Swaps at the interface of a nanobody and a Methylobacterium DUF6894 protein

The nanobody covers a patch of the DUF6894 domain-containing protein from Methylobacterium where strands lie beside a helix. The strands offer phenylalanine, valine and isoleucine side chains, while the helix and a neighboring loop border them with aspartates and glutamates. Structures and outcomes here are computed rather than measured, with each change judged by how favorable the predicted interface looks.

Target sequence: MALYFFEVADPEFSIRDFDGTECTDGNAALEEALRTLCEVAADQPEKYNGRPLRIDVLDDSQRNVFSCEIQLTTTVHALNRLRSAA

Starting nanobody: QVQLVESGGGLVQPGGSLRLSCAASGFIFSLFAMNWVRQPPGKGLEWVSGISSNGGTTTYADSVEGRFTIIRDNDKKMVYLQMTSLKTEDTAVYYCAREKGLTPPGSLETVEVEGQGTQVTVSS

Backbone model:
């Protein structure tokens, strides 16, 4: 078990984690960060369609050990190119 | 999976005090604002109090301000509601609720109720 800190940011805000969370190891901390990204994006999919949400995972020495990010992307395809690419 | 377990409710006389507890697990507790909400008998949910992820900001419904205090302990993954000067109108099932998303607390529209709640009954 070790203490990890989760620093969250998007282009408009950030959240500093002063208290941390005990995780089995760094991979467990990364899994929690990835789950959090997916959960938040799923709750607000329109917000994170084209806008990134990032979590930096820090160890108890405040070293950044992982950075992970989610950004949904939408490509709108023309239904038909206008006849002969008008 | 988000788990929120409320406790500390009971029967108390008007003017009395209670401290409710909420044990949280299954999410990164320190990233989310937390709320207390309640359901009076035969009525819908109403928001009671909220606390920011780091504990630096607390908010209260007008009906409880000055009587209730919300506290969080991020090390222990706990939220508390210290209730004083209890009134019969405070009778309800009280729920601990996590804020949906990473938004400030303060409304029912953005909370997730997960637990069974704890019954508070204020009667003489």
């Amino acid at each position: 078990m070790a203490l990890y800190f989760f620093e969250v940011a998007d282009p408009e805000f950030s959240i500093r984690d002063f208290d941390g969370t005990e995780c089995t190891d760094g991979n467990a901390a990364l899994e929690e960060a990835l789950r959090t990204l997916c959960e938040v994006a799923a709750d607000q999919p329109e917000k994170y369609n084209g806008r990134p949400l990032r979590i930096d995972v820090l160890d108890d020495s405040q070293r950044n050990v992982f950075s992970c990010e989610i950004q949904l992307t939408t490509t709108v395809h023309a239904l038909n190119r206008l006849r002969s690419a008008a | 999976q988000v788990q929120l377990v409320e406790s500390g409710g009971g029967l108390v006389q008007p003017g009395g005090s209670l401290r409710l507890s909420c044990a949280a697990s299954g999410f990164i507790f320190s990233l989310f604002a937390m709320n207390w909400v309640r359901q009076p008998p035969g009525k819908g949910l109403e928001w009671v109090s909220g606390i920011s992820s780091n504990g630096g900001t607390t908010t209260y419904a007008d009906s409880v301000e000055g009587r209730f205090t919300i506290i969080r302990d991020n090390d222990k993954k706990m939220v508390y509601l210290q209730m004083t000067s209890l009134k019969t109108e405070d009778t309800a099932v009280y729920y601990c609720a996590r804020e949906k998303g990473l938004t400030p607390p303060g409304s029912l529209e953005t909370v997730e109720v997960e637990g069974q709640g704890t019954q508070v009954t204020v009667s003489s």

Numbering is sequential along each chain and follows no antibody scheme. Every swap is in the nanobody, and each candidate is made from, and compared with, the baseline, meaning the best design so far.

The first candidate is S30→Y/T103→A. S30 hydrogen-bonds to target D17, and T103 only grazes target Q44. The result is a predicted loss, so the starting design stays. The candidate cannot be placed reliably on the target. Tyrosine may hold its hydroxyl too far out to replace the serine bond, though the two swaps are not separated.

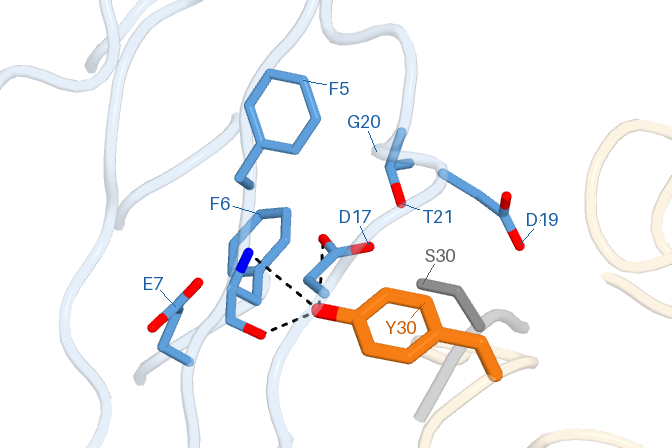
S30→Y near target F6, D17 and D19, with the old side chain gray, the new one orange and target residues blue. Only one of the repeated predictions is pictured each time, with dashes for its possible hydrogen bonds; the text counts only contacts that most of the models share.

L31→F/R98→H alters a leucine resting against target F6 and V8 and an arginine in a salt bridge with target E39. A predicted loss follows, with the binding position uncertain. Histidine is shorter than arginine and mostly uncharged, so it probably cannot keep the bridge, and phenylalanine may crowd the strand.

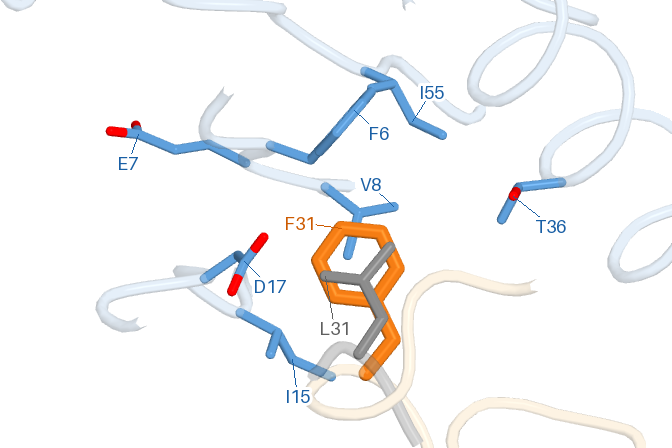
L31→F beside target F6, V8 and I15.

In L31→Y/L102→Q, the same leucine changes along with L102, which lies against target F13, I15 and V40. The predicted loss is large, and no dependable complex emerges. Both swaps bring polar groups to hydrophobic surfaces, where they would likely give up water without finding good partners.

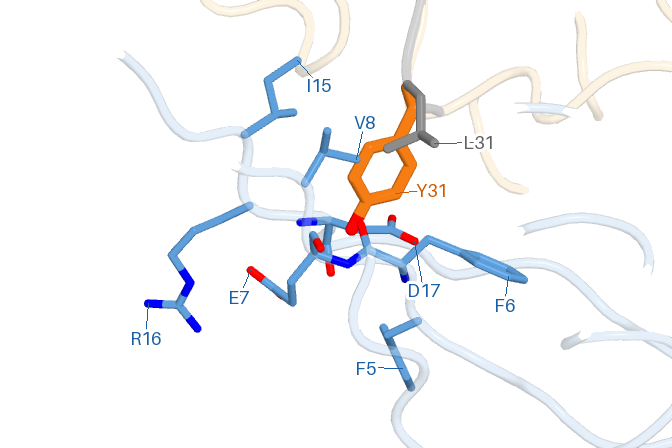
L31→Y laid onto the earlier design's pose, near target F6, V8 and D17.

I28→L/L31→I exchanges isomers where I28 touches target F6 and E32 and L31 touches target F6 and V8. This brings a predicted gain and becomes the baseline. L28 keeps the old contacts and adds target T21 and T36, I31 now leans on target D17, and binder L102 picks up target V8. Moving the side-chain branches plausibly improves the fit without adding bulk, but neither swap can be credited alone.

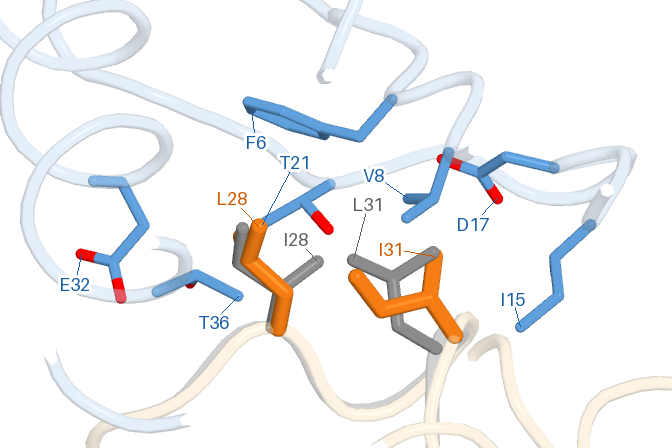
I28→L/L31→I among target F6, D17, T21, E32 and T36.

Next comes R98→K/L102→N. In this baseline R98 forms salt bridges with target E39 and D43, and L102 meets target V8, F13, I15 and V40. The pair produces a large predicted loss and no trustworthy placement. Lysine keeps the charge but lacks arginine's broad hydrogen-bonding tip, and asparagine seems poorly suited to a hydrophobic patch.

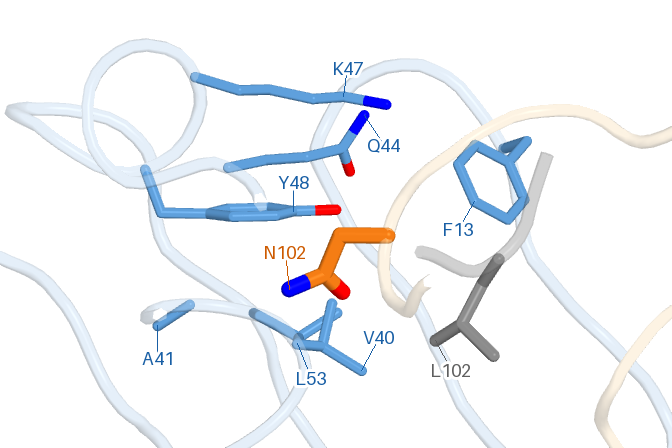
L102→N laid onto the earlier design's pose, near target F13, V40 and L53.

G26→Y/S30→Y replaces a glycine that brushes target E32 and the serine bonded to target D17. Here too the predicted loss is large, and the contacts are uncertain. The recurrence of Y30 in a losing candidate suggests little room beside the target loop, although removing glycine could also strain the binder's backbone.

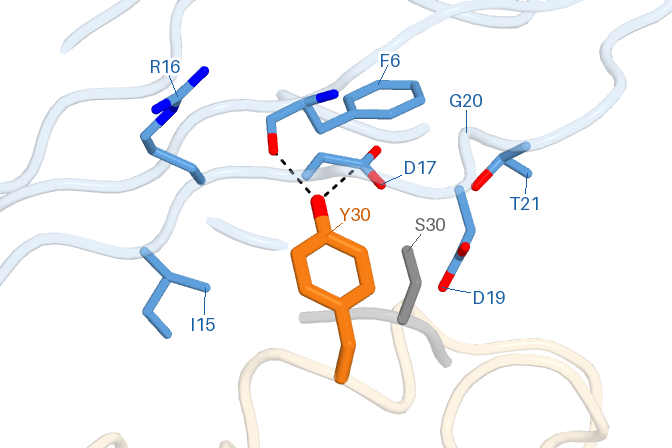
S30→Y beside target D17, D19 and G20.

With F27→R/R98→K, the residues changed are a phenylalanine in faint contact with target E32 and the arginine paired with target E39 and D43. A large predicted loss results, without a settled binding position. Nearby acids do not guarantee that a new positive charge helps. F27 may support its own loop, or the lysine at 98 may be responsible.

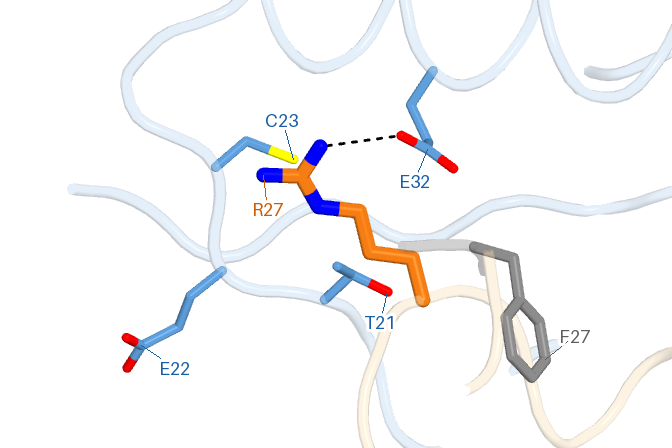
F27→R near target T21, E22 and E32.

L28→F/F32→M acts on the leucine touching target F6, T21, E32 and T36 and the ring lying against target T36 and V40. The candidate suffers a large predicted loss and cannot be docked with confidence. A ring may be too bulky at 28, while flexible methionine may cover the helix less well at 32.

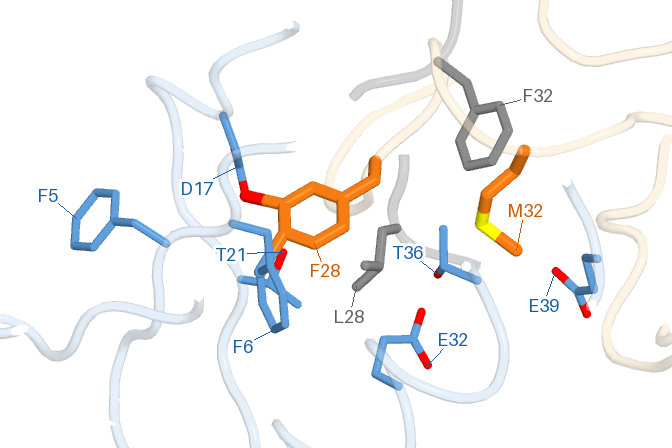
L28→F/F32→M with target F6, T21, E32 and T36.

L28→F/L102→I repeats that swap at 28 and reshapes the leucine that meets target V8, F13, I15 and V40. Again there is a large predicted loss with no reliable complex. F28 is the shared suspect, but isoleucine branches close to the backbone and may also fit poorly at 102.

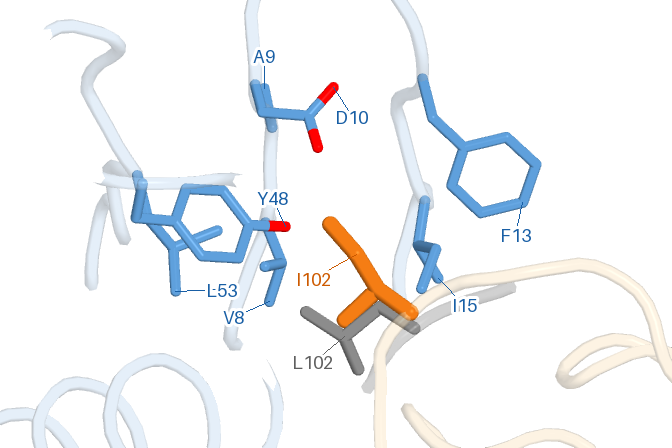
L102→I near target V8, F13, I15 and L53.

F32→M/K100→N changes the ring on target T36 and V40 and a lysine lying against target D43. The outcome is a large predicted loss, and the placement is unresolved. Both candidates carrying M32 fare badly, which hints that the helix prefers a flat ring, though shortening residue 100 could contribute.

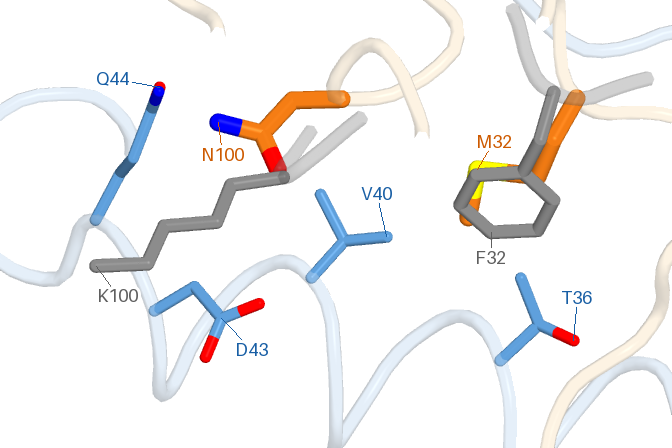
F32→M/K100→N along target T36, V40, D43 and Q44.

S30→Y/L102→D replaces the serine bonded to target D17 and the leucine among target V8, F13, I15 and V40. It gives a large predicted loss and no credible binding geometry. Beyond any cost of the tyrosine, aspartate would bring a negative charge to a hydrophobic patch on an already acidic face.

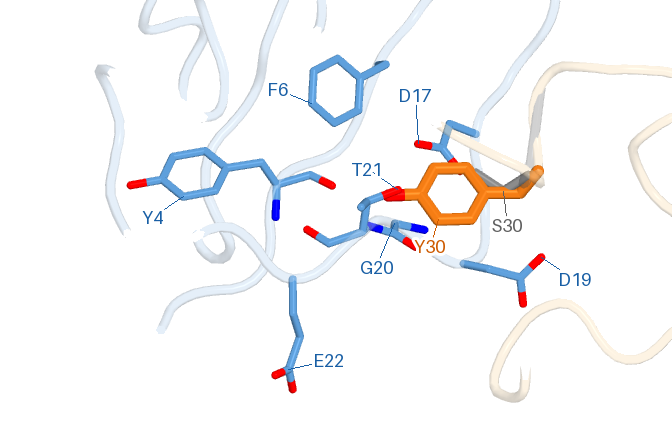
S30→Y laid onto the earlier design's pose, near target D17, D19 and T21.

In L28→K/R98→N, the old leucine contacts target F6, T21, E32 and T36, and the old arginine pairs with target E39 and D43. A large predicted loss leaves the I28→L/L31→I baseline in place. The new contacts cannot be trusted, but asparagine cannot form a salt bridge, and lysine's charge may be costly to bury beside target F6.

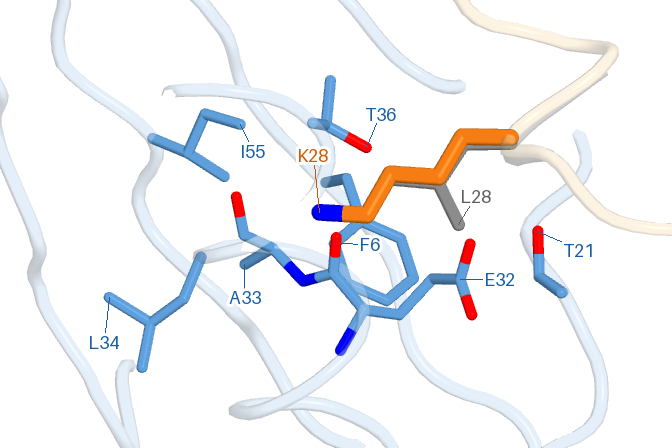
L28→K laid onto the earlier design's pose, among target F6, T21, E32 and T36.

K100→L/T110→S changes the lysine against target D43 and a threonine with no persistent target contact. A predicted gain makes this the new baseline. L100 still rests on target D43, and S110 hydrogen-bonds to target D43 and Q44. Meanwhile binder R98 gives up its bridge to target D43, and binder L102 leaves target V8. The new hydrogen bonds may explain the gain, though the swaps are not tested apart. Position 100 apparently needs no positive charge, even beside an acid.

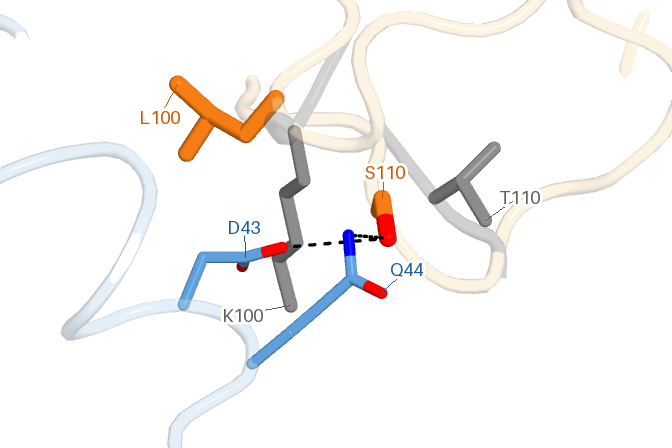
K100→L/T110→S beside target D43 and Q44.

S30→A/L102→F alters the serine bonded to target D17 and the leucine now touching target I15 and V40. The predicted loss is large. A30 loses the bond and merely skims target D19, while F102 reaches target V8, F13, I15 and V40. Backbone hydrogen bonds also appear from binder G26 to target R35 and from binder L100 to target Q44. These added contacts do not explain the result; the missing serine bond or an awkward fit of the ring may outweigh them.

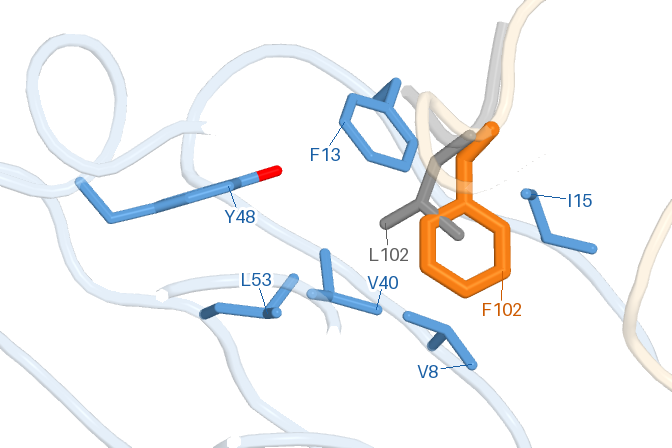
L102→F among target V8, F13, I15 and V40.

L28→K/L100→Q replaces one leucine against target F6, T21 and E32 and another against target D43. This candidate shows a large predicted loss, and its position on the target is unclear. As with the earlier K28, any attraction to target E32 seems insufficient to offset lost hydrophobic contact, although glutamine may share the blame.

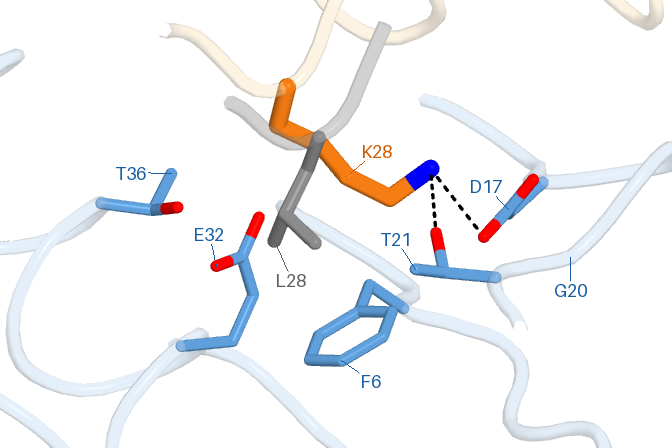
L28→K near target F6, T21 and E32.

L28→I/L100→R changes the same two leucines, with the same target neighbors, and restores the starting residue at 28. It ends in a large predicted loss. I28 retains target F6 and E32 but loses target T21, and R100 lies against target D43 without a salt bridge. Binder I31 gains target I15, while binder S110 loses its bond to target D43. Isoleucine may fill its site less fully, and arginine may disturb the serine's bond.

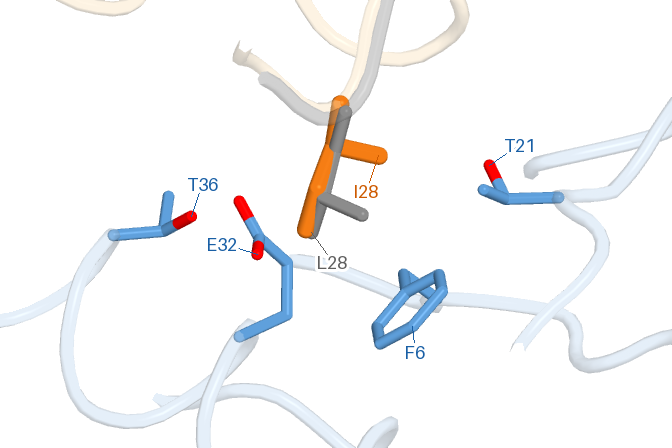
L28→I with target F6, T21, E32 and T36.

G101→S/E112→A involves a glycine lightly touching target D43, Q44 and K47 and a glutamate with no lasting contact in this baseline. The pair yields a predicted gain and is carried forward. S101 only brushes target Q44 and A112 has no steady partner, so their own contacts explain little. Binder L102, however, moves from target I15 and V40 toward target V8, A9 and D10. Serine may reshape the loop, and alanine may ease repulsion, since E112 sits near target D43 in the starting design.

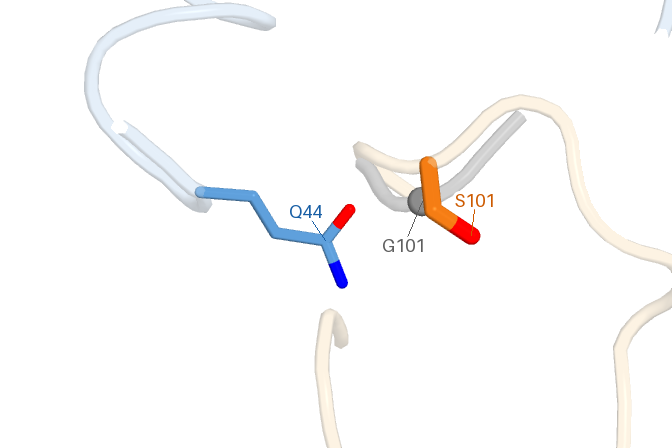
G101→S beside target Q44.

I31→F/L102→F puts rings where I31 contacts target F6, V8 and D17 and L102 contacts target V8, A9, D10, F13 and L53. A large predicted loss follows, with no dependable placement, and the baseline stands. Each ring has also appeared in an earlier losing candidate, suggesting that these sites suit smaller, branched side chains.

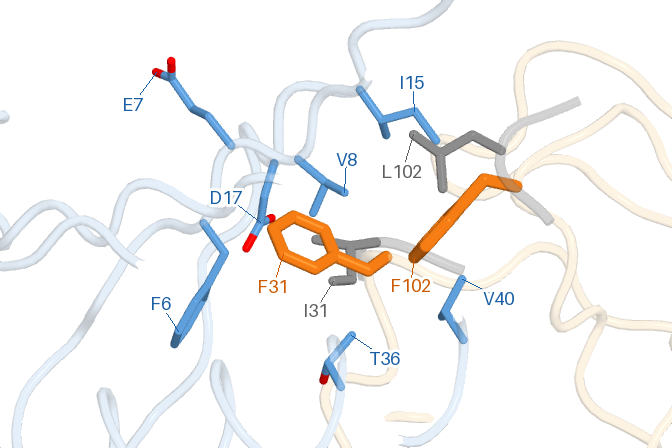
I31→F/L102→F near target F6, V8, I15 and D17.

The best design overall is therefore I28→L/L31→I/K100→L/G101→S/T110→S/E112→A, a large predicted gain over the start, with a confidently modelled interface.

Final nanobody: QVQLVESGGGLVQPGGSLRLSCAASGFLFSIFAMNWVRQPPGKGLEWVSGISSNGGTTTYADSVEGRFTIIRDNDKKMVYLQMTSLKTEDTAVYYCARELSLTPPGSLESVAVEGQGTQVTVSS

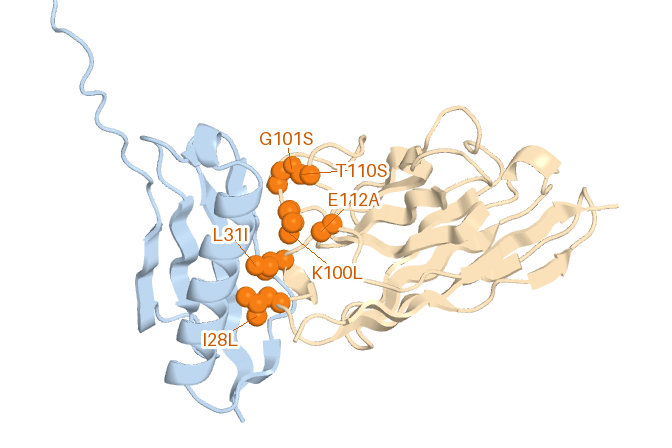
The whole final complex, with the target pale blue, the binder pale orange and side chains that differ from the start as orange spheres.

The predictions favor medium-sized aliphatic side chains over the target's strands: leucine at 28 against target F6, T21 and E32, isoleucine at 31 against target F6, V8 and D17, and leucine at 102 among target V8, A9, D10, F13 and L53. Binder T103 and P104 also lean on target F13, and binder F32 covers target T36 and V40.

Along the acidic border, they favor well-placed polar partners: binder S30 for target D17, binder R98 for target E39, and binder S110 for target D43 and Q44, together with uncharged L100, S101 and A112. Binder N74 hydrogen-bonds to target D19 and binder D75 holds a like charge close to it, but neither position is tested.

They disfavor aromatic rings at binder positions 28, 30, 31 and 102, polar or charged residues at 28 and 102, and replacement of S30, F32 or R98. Because every candidate pairs two swaps, these preferences are inferred from recurring patterns, and no single swap's effect is established.